Client: The target is Selenoprotein W-related protein from Undibacterium, possibly one domain of it: MISNINIGGSAITAESVAHAHAVTITYCRPCGFAASAINTAAALRMQLGLDADLISSKSGKFEVSVNGRAVAKKSGYGFPEEWQIVDAVAAALEIA

The starting antibody Fv, with heavy (HC) and light (LC) chains each numbered sequentially, is: VH: QVQLQESGPGLVAPSQSLSITCTVSGFSLTVRIVNWVRQPPGKGLEWLGMIVLGGETQYNSALKSRLSISKDNSKSQVFLKMNSLHTDDTARYYCARLPPSGFGYWGQGTTLTVSS VL: DIVLTQSPASLSASVGETVTITCRASGNVNKYLAWYQQKQGKSPQLLVYYASKSVDGVPSRFSGSGSGTQYSLKINSLQPDDFGSYYCQHTNSFPYTFGGGTKLEIK

Co-folded model of the target and the binder:
């Protein structure tokens, strides 16, 4: 989702107005979760054709969101399996 | 409901080119991958390639030099082109949404016969 | 390329029997494996994906299992309508590949 708006000008670049779903992976970099985040992003690209935004944080979090809503996250029981994350993102896209 | 429908030329001479159109309904090409698969008579299934949401493509490496996949999101159409046809390209050609992104929706397929 | 080897290539069984078809991958496919049924003259129909996840509208007598490089499709209580060809397929990496198929014939 990219637009270039020229206030006072005559041109607006509209070719980037494809409404892609916003998929984010928020992860705790100091916790060592970068590998999980990278592998998750690769799986979403391979299986769903999506480019996820990786957002580092210090909060102990590992969370995958679609359009701002969390669909998968690390819990006290550990990380979800990769296919479960793919499935959750796919399900959210059918609803959204 | 999700539907995919292929249309193609039916019969083509060797060394010519194939062009098949997949028309989709019930979903947007901006949110789903579309795959091309073929099946020669009496034989198994062969993946040809795909086009992702943003228009990037992946191809079966054995056929890559002869394949081109493109789409027109506004027309809900995906295009398969194959150059330098051989008689062993005779097959039923499908467009499909494959799992996990597509829940296994297939078109009915269109038959291509490559013969003089 | 990941090669999917299906076994057996053909199988005859009686109505009411339970059959198992296997799919061995030449490399890990991480449960990104699907099973299809194809009846003669028809498009493939999805039976199972993610190795074991059921598909709405598919009879529960079809079940999948496996992980890594070894996967199976089990058909309990075989019915006359179950004859046809069965294919496994993976999406773990490019290219996507299909198994060679298993023809299921009813005795």
């Amino acid at each position: 989702m990219i637009s270039n708006i020229n206030i006072g000008g005559s041109a607006i670049t509209a070719e980037s107005v494809a409404h892609a779903h916003a998929v984010t992976i928020t992860y705790c970099r100091p916790c060592g979760f970068a590998a999980s985040a990278i592998n998750t992003a690769a799986a979403l690209r391979m299986q769903l054709g999506l480019d996820a935004d990786l957002i580092s944080s210090k909060s102990g979090k590992f969370e995958v969101s679609v359009n701002g809503r969390a669909v998968a996250k690390k819990s006290g029981y550990g990380f979800p399996e990769e296919w479960q994350i793919v499935d959750a993102v796919a399900a959210a896209l059918e609803i959204a | 409901q999700v539907q995919l429908q292929e249309s193609g030329p039916g019969l083509v001479a060797p060394s010519q080119s194939l062009s098949i159109t997949c028309t989709v309904s019930g979903f947007s090409l901006t949110v789903r991958i579309v795959n091309w698969v073929r099946q020669p008579p009496g034989k198994g299934l062969e993946w040809l390639g795909m086009i992702v949401l943003g228009g990037e493509t992946q191809y079966n490496s054995a056929l890559k030099s002869r394949l081109s996949i493109s789409k027109d999101n506004s027309k809900s159409q995906v295009f398969l082109k194959m150059n330098s046809l051989h008689t062993d390209d005779t097959a039923r050609y499908y467009c499909a949404r494959l799992p996990p992104s597509g829940f296994g929706y297939w078109g009915q397929g269109t038959t291509l016969t490559v013969s003089s | 390329d990941i090669v999917l080897t299906q076994s057996p290539a053909s199988l005859s069984a009686s109505v009411g029997e339970t059959v198992t078809i296997t799919c061995r991958a030449s490399g890990n496919v991480n449960k990104y494996l699907a099973w299809y049924q194809q009846k003669q003259g028809k498009s493939p129909q999805l039976l199972v994906y993610y190795a074991s996840k059921s598909v709405d509208g598919v009879p529960s007598r079809f079940s999948g299992s496996g992980s890594g490089t070894q996967y199976s499709l089990k058909i309990n209580s075989l019915q006359p309508d179950d004859f046809g060809s069965y294919y496994c397929q993976h999406t773990n990496s490019f290219p996507y590949t299909f198994g060679g198929g298993t023809k299921l014939e009813i005795k």

Consultant: All structures and binding outcomes here are computed predictions, and none has been measured.

Client: What do HC p.Leu53Trp, HC p.Pro100His and LC p.Tyr50Lys do together?

Consultant: HC Leu53 rests on target Gly49 and Leu50, HC Pro100 on Gln47 and Val86, and LC Tyr50 on Trp83, Val86 and Asp87. Computed binding goes down sharply. No reliable pose emerges, so the cause is unclear.

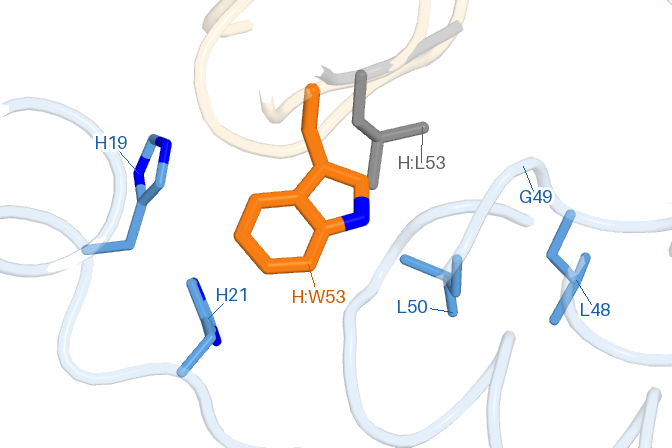
HC p.Leu53Trp near target Gly49 and Leu50, with the old side chain gray, the new orange and the target blue. Each close-up shows one of several predicted models, with close polar atoms joined by dashes; the text counts only contacts that most of the models share.

Client: And HC p.Leu53Phe with LC p.Thr91Asp?

Consultant: Alongside the leucine's packing, LC Thr91 hydrogen-bonds to target Gln47. The pair is predicted to diminish binding greatly. Placement is uncertain, but aspartate may be costly to bury, or phenylalanine too bulky.

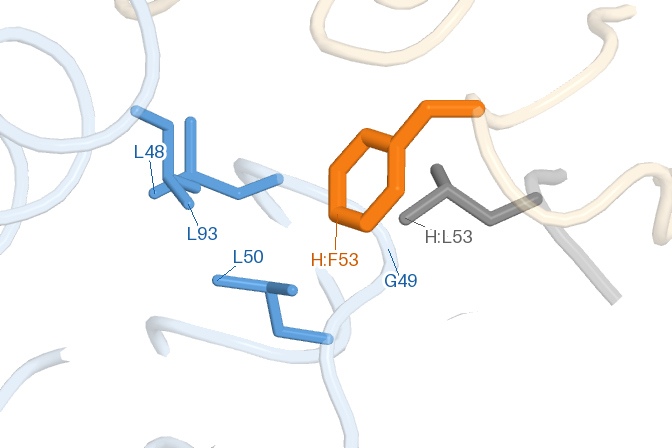
HC p.Leu53Phe near target Gly49 and Leu50.

Client: What about HC p.Arg32Ser, HC p.Leu53Tyr and LC p.Tyr32Asp?

Consultant: Besides HC Leu53, this replaces HC Arg32, salt-bridged to target Glu94, and LC Tyr32, which touches Gln47, Trp83 and Val86 and hydrogen-bonds to Glu82. Computed binding goes far down, with no dependable pose. Any of these losses could matter.

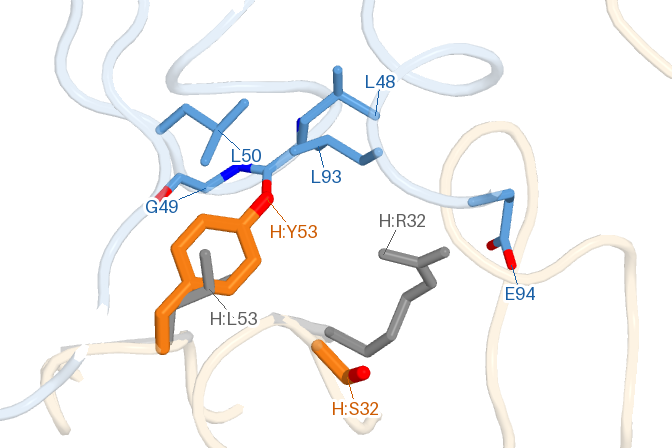
HC p.Leu53Tyr and p.Arg32Ser overlaid on the baseline pose near target Leu50 and Glu94.

Client: How does HC p.Arg97Lys with LC p.Tyr32Gly fare?

Consultant: HC Arg97 also pairs with target Glu94, while the tyrosine lies against Gln47. Computed binding goes down steeply, and the complex is unresolved. Lysine keeps the charge, so losing the ring seems the likelier cause.

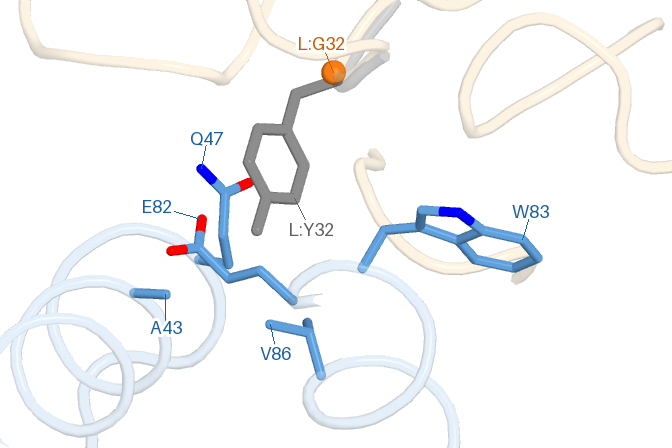
LC p.Tyr32Gly overlaid on the baseline pose near target Gln47 and Glu82.

Client: Suppose we take HC p.Val31Ala and p.Pro100Ser?

Consultant: The valine touches target His21, and the proline Gln47 and Val86. Computed binding holds about level, so the baseline stays. In a shifted pose, alanine only grazes the target, while serine hydrogen-bonds to Gln47's backbone, perhaps offsetting lost packing.

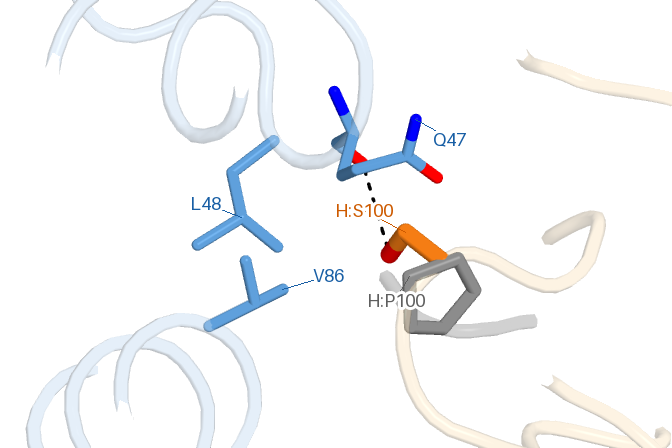
HC p.Pro100Ser near target Gln47 and Val86.

Client: What happens with HC p.Val52Glu and LC p.Tyr96Phe?

Consultant: HC Val52 has no stable contact, and LC Tyr96 hydrogen-bonds to the backbone of target Met46. This candidate is predicted to boost binding and becomes the baseline. Phenylalanine gives up that bond, but glutamate pairs with target Arg45 and touches Gly49, despite nearby Asp51. The pose shifts, giving HC Leu53 a backbone hydrogen bond with Gly49, so the overall fit may be what helps.

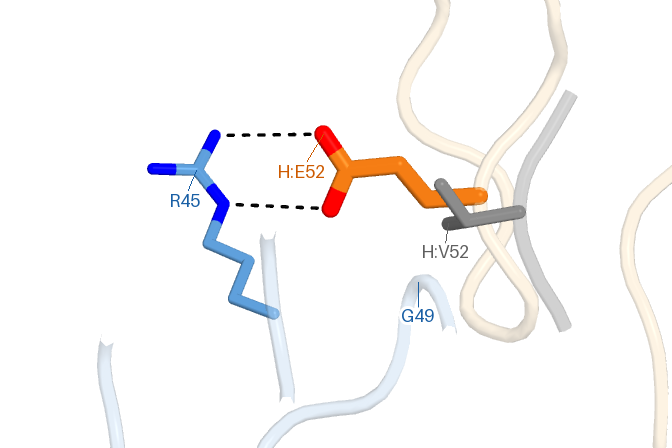
HC p.Val52Glu near target Arg45 and Gly49, with the old binder overlaid on the new pose.

Client: And HC p.Glu52Tyr, HC p.Pro99Glu and LC p.Asn92Trp?

Consultant: The glutamate holds target Arg45, while HC Pro99 only brushes Gln47 and LC Asn92 Met46. Computed binding goes down heavily. Tyrosine lies against Arg45 and Gly49, and the other two remain marginal. HC Leu53 loses its hold on Gly49 and Leu50, possibly displaced by the neighboring ring.

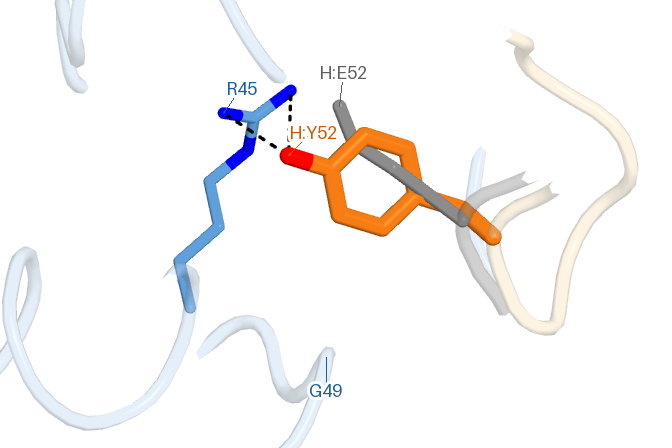
HC p.Glu52Tyr near target Arg45 and Gly49, with the old binder overlaid on the new pose.

Client: How about HC p.Ile33Val, p.Glu52Gly and p.Ser101Leu?

Consultant: The isoleucine touches target Leu48, the glutamate pairs with Arg45, and the serine skims Asp87. Computed binding barely moves, and the baseline stands. Valine meets Gly49 in a shifted pose, while leucine reaches Asp87, Ala90 and Ala91, perhaps compensating for the missing salt bridge.

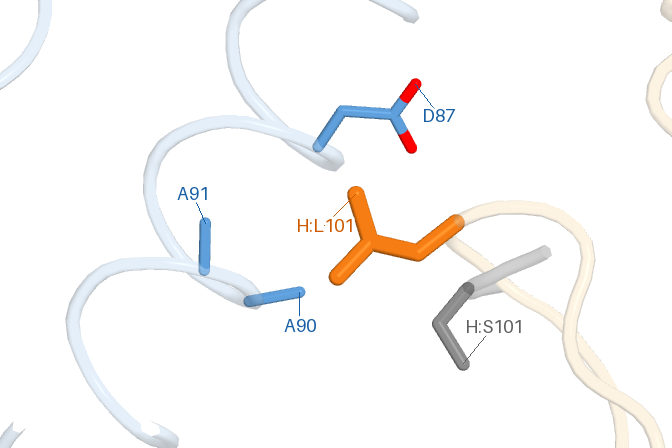
HC p.Ser101Leu near target Asp87, Ala90 and Ala91.

Client: What of HC p.Glu56Asp with p.Pro100Leu?

Consultant: HC Glu56 pairs with target Arg45, and the proline contacts Gln47, Leu48 and Val86. Predicted binding is essentially unchanged, so neither is kept. The shorter aspartate loses contact, and HC Arg97 releases Glu94. Leucine's packing on Leu48 and Ala90, plus new HC Ser101 hydrogen bonds to Asp87, may balance this.

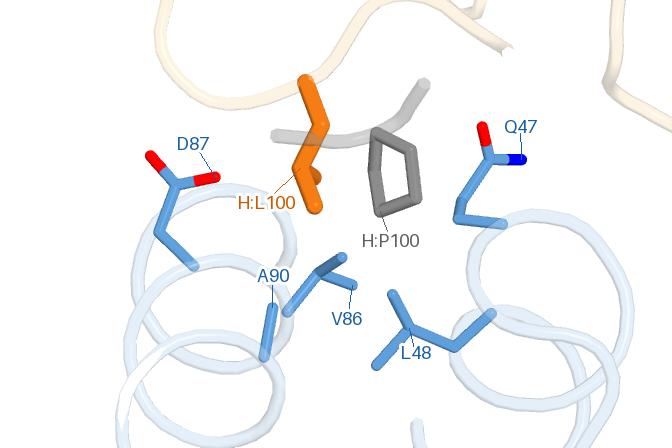
HC p.Pro100Leu near target Leu48 and Ala90.

Client: Take HC p.Gly54Asp, HC p.Gln58His and LC p.Tyr32Asp.

Consultant: The glycine grazes target Gly49 and the glutamine Arg45, while the tyrosine engages Gln47 and Glu82. These are predicted to diminish binding severely. There is no trustworthy pose, though an aspartate beside Glu82 could be repelled.

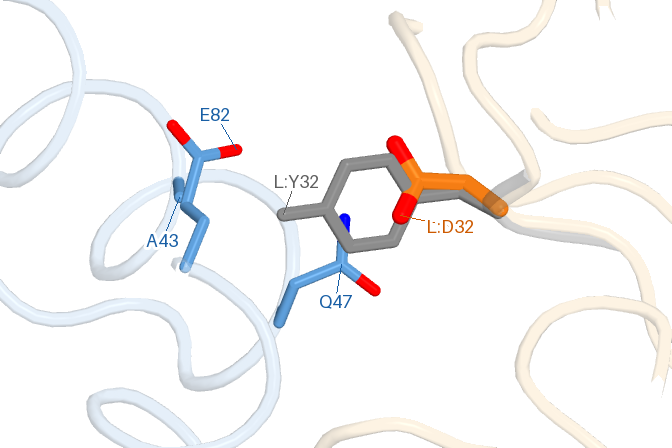
LC p.Tyr32Asp overlaid on the baseline pose near target Gln47 and Glu82.

Client: What comes of HC p.Leu53Ser and p.Ser101Thr?

Consultant: The leucine covers target Gly49 and Leu50, and HC Ser101 hardly reaches Asp87. Computed binding goes down a long way. The pose shifts and threonine meets Ala90. The new serine hydrogen-bonds to Gly49's backbone but lacks leucine's nonpolar packing, a plausible cause.

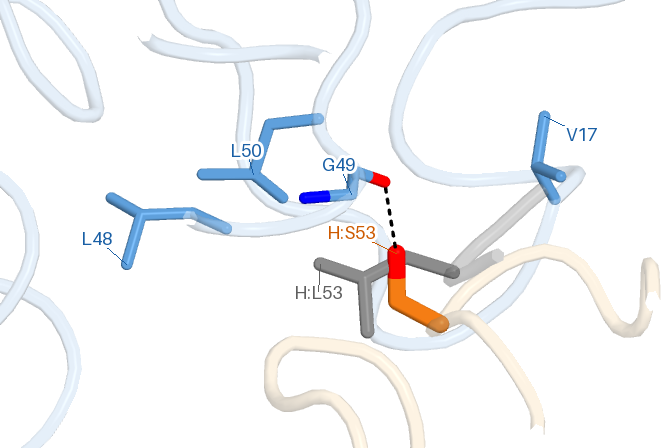
HC p.Leu53Ser near target Gly49 and Leu50.

Client: And HC p.Glu52Gln with LC p.Phe94Trp?

Consultant: The glutamate pairs with target Arg45, and LC Phe94 rests on Met46. Computed binding stays about the same, as does the baseline. Glutamine keeps the Gly49 contact, and tryptophan spans Arg45 and Met46. The salt bridge appears replaceable, perhaps because repulsion from Asp51 disappears with it.

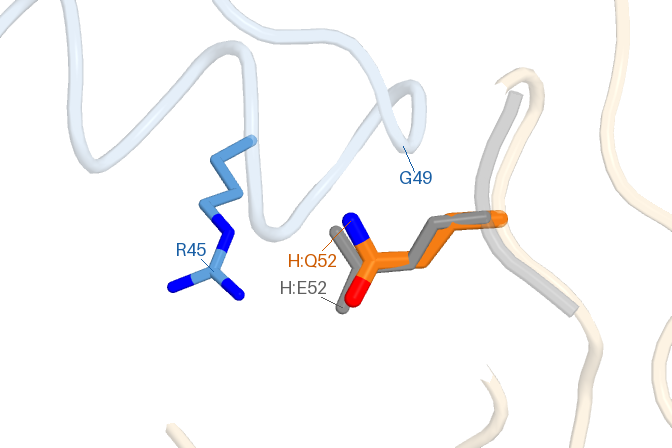
HC p.Glu52Gln near target Arg45 and Gly49.

Client: What do LC p.Tyr32Ile and p.Ser93Arg give?

Consultant: The tyrosine engages target Gln47 and Glu82, while the serine just brushes Met46. Computed binding goes down sharply, leaving no credible pose. Every candidate lacking this tyrosine fares similarly, suggesting its ring and hydroxyl matter, although none changes it alone.

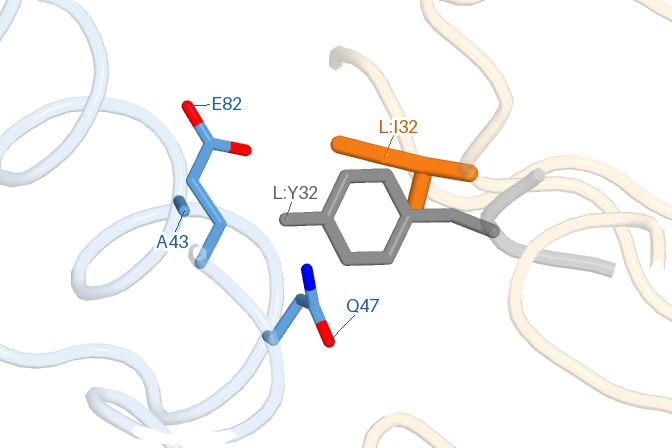
LC p.Tyr32Ile near target Gln47 and Glu82.

Client: How about HC p.Leu98Asn with LC p.Lys53Asn?

Consultant: The leucine has no lasting contact, and the lysine now lies against target Trp83. Computed binding goes up, and both substitutions join the baseline. HC Asn98 still has no steady partner and LC Asn53 still touches Trp83, so the contacts leave the gain unexplained.

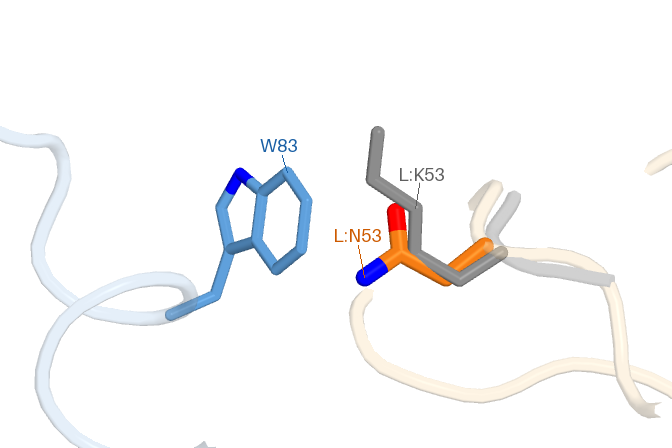
LC p.Lys53Asn beside target Trp83.

Client: And HC p.Pro99Gln, p.Pro100His and p.Ser101Ala?

Consultant: HC Pro99 has no steady contact, HC Pro100 touches target Leu48, Val86 and Ala90, and HC Ser101's backbone hydrogen-bonds to Asp87. The trio is predicted to boost binding and is carried forward. Glutamine stays free, histidine hydrogen-bonds to Asp87, and alanine meets Gln47. HC Asn98 now bonds to Gln47's backbone, so removing the prolines may let this loop settle more favorably.

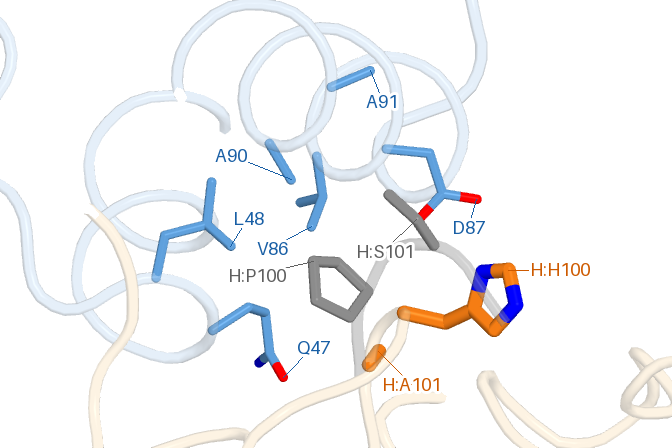
HC p.Pro100His and p.Ser101Ala near target Gln47 and Asp87.

Client: What about LC p.Tyr50Pro and p.Phe94Tyr?

Consultant: The tyrosine rests on target Trp83 and the phenylalanine on Met46. Computed binding goes far down. Both replacements keep those partners, but the pose shifts toward the target's C-terminus and HC Arg32 loses its Glu94 salt bridge. Proline may distort its loop.

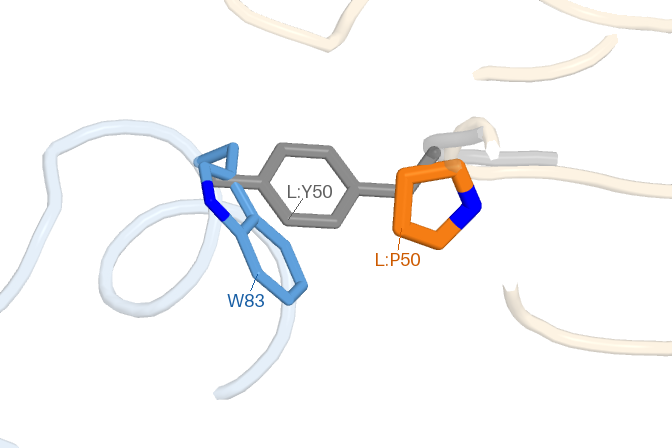
LC p.Tyr50Pro beside target Trp83, with the old binder overlaid on the new pose.

Client: And HC p.Val31Ile, HC p.His100Pro and LC p.Asn53Lys?

Consultant: The valine touches target His21 and Leu93, the histidine bonds to Asp87, and the asparagine meets Trp83. Together the substitutions are predicted to diminish binding greatly. Lysine keeps the Trp83 contact, isoleucine only skims the target, and proline returns to Leu48 and Val86. Losing the Asp87 bond probably contributes.

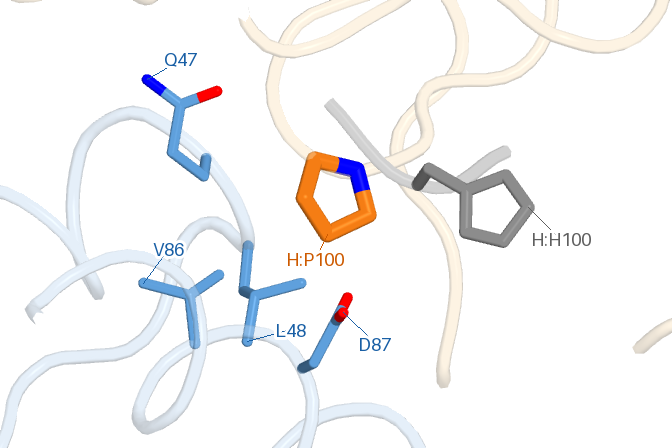
HC p.His100Pro near target Val86 and Asp87, with the old binder overlaid on the new pose.

Client: Which design comes out best?

Consultant: It carries HC p.Val52Glu, p.Leu98Asn, p.Pro99Gln, p.Pro100His and p.Ser101Ala, with LC p.Lys53Asn and p.Tyr96Phe. Its computed binding is far above the start's, with a confidently modelled interface.

Its sequence is: VH: QVQLQESGPGLVAPSQSLSITCTVSGFSLTVRIVNWVRQPPGKGLEWLGMIELGGETQYNSALKSRLSISKDNSKSQVFLKMNSLHTDDTARYYCARNQHAGFGYWGQGTTLTVSS VL: DIVLTQSPASLSASVGETVTITCRASGNVNKYLAWYQQKQGKSPQLLVYYASNSVDGVPSRFSGSGSGTQYSLKINSLQPDDFGSYYCQHTNSFPFTFGGGTKLEIK

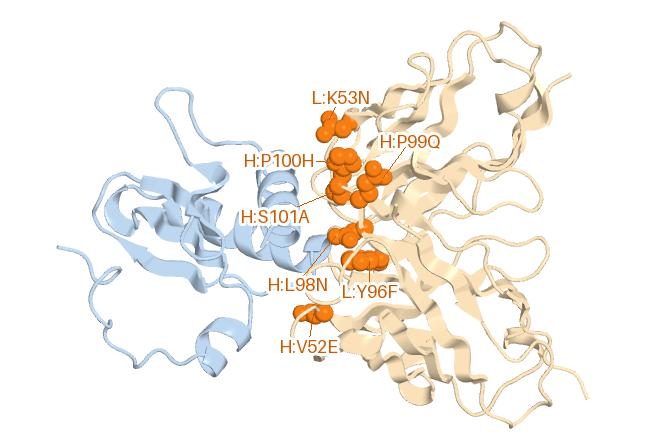
The final complex, with the target pale blue, the binder pale orange and substituted side chains as orange spheres.

Client: What does this target want from a binder?

Consultant: The predictions favor a close fit along target Arg45 to Leu50. That means leucine at HC 53 against Gly49 and Leu50, tyrosine at LC 32 and threonine at LC 91 around Gln47, and aromatic rings at LC 94 and 96 on Met46. On the adjoining helix, they favor LC Tyr50 on Trp83, a hydrogen-bonding HC His100 at Asp87, and a positive HC Arg32 at Glu94. Glutamates at HC 52 and 56 suit Arg45, though each salt bridge appears replaceable.

They disfavor rings at HC 52 or 53, serine at HC 53, aspartate at LC 91, and losing either LC tyrosine at 32 or 50. Since all substitutions come in groups, each individual preference remains an inference.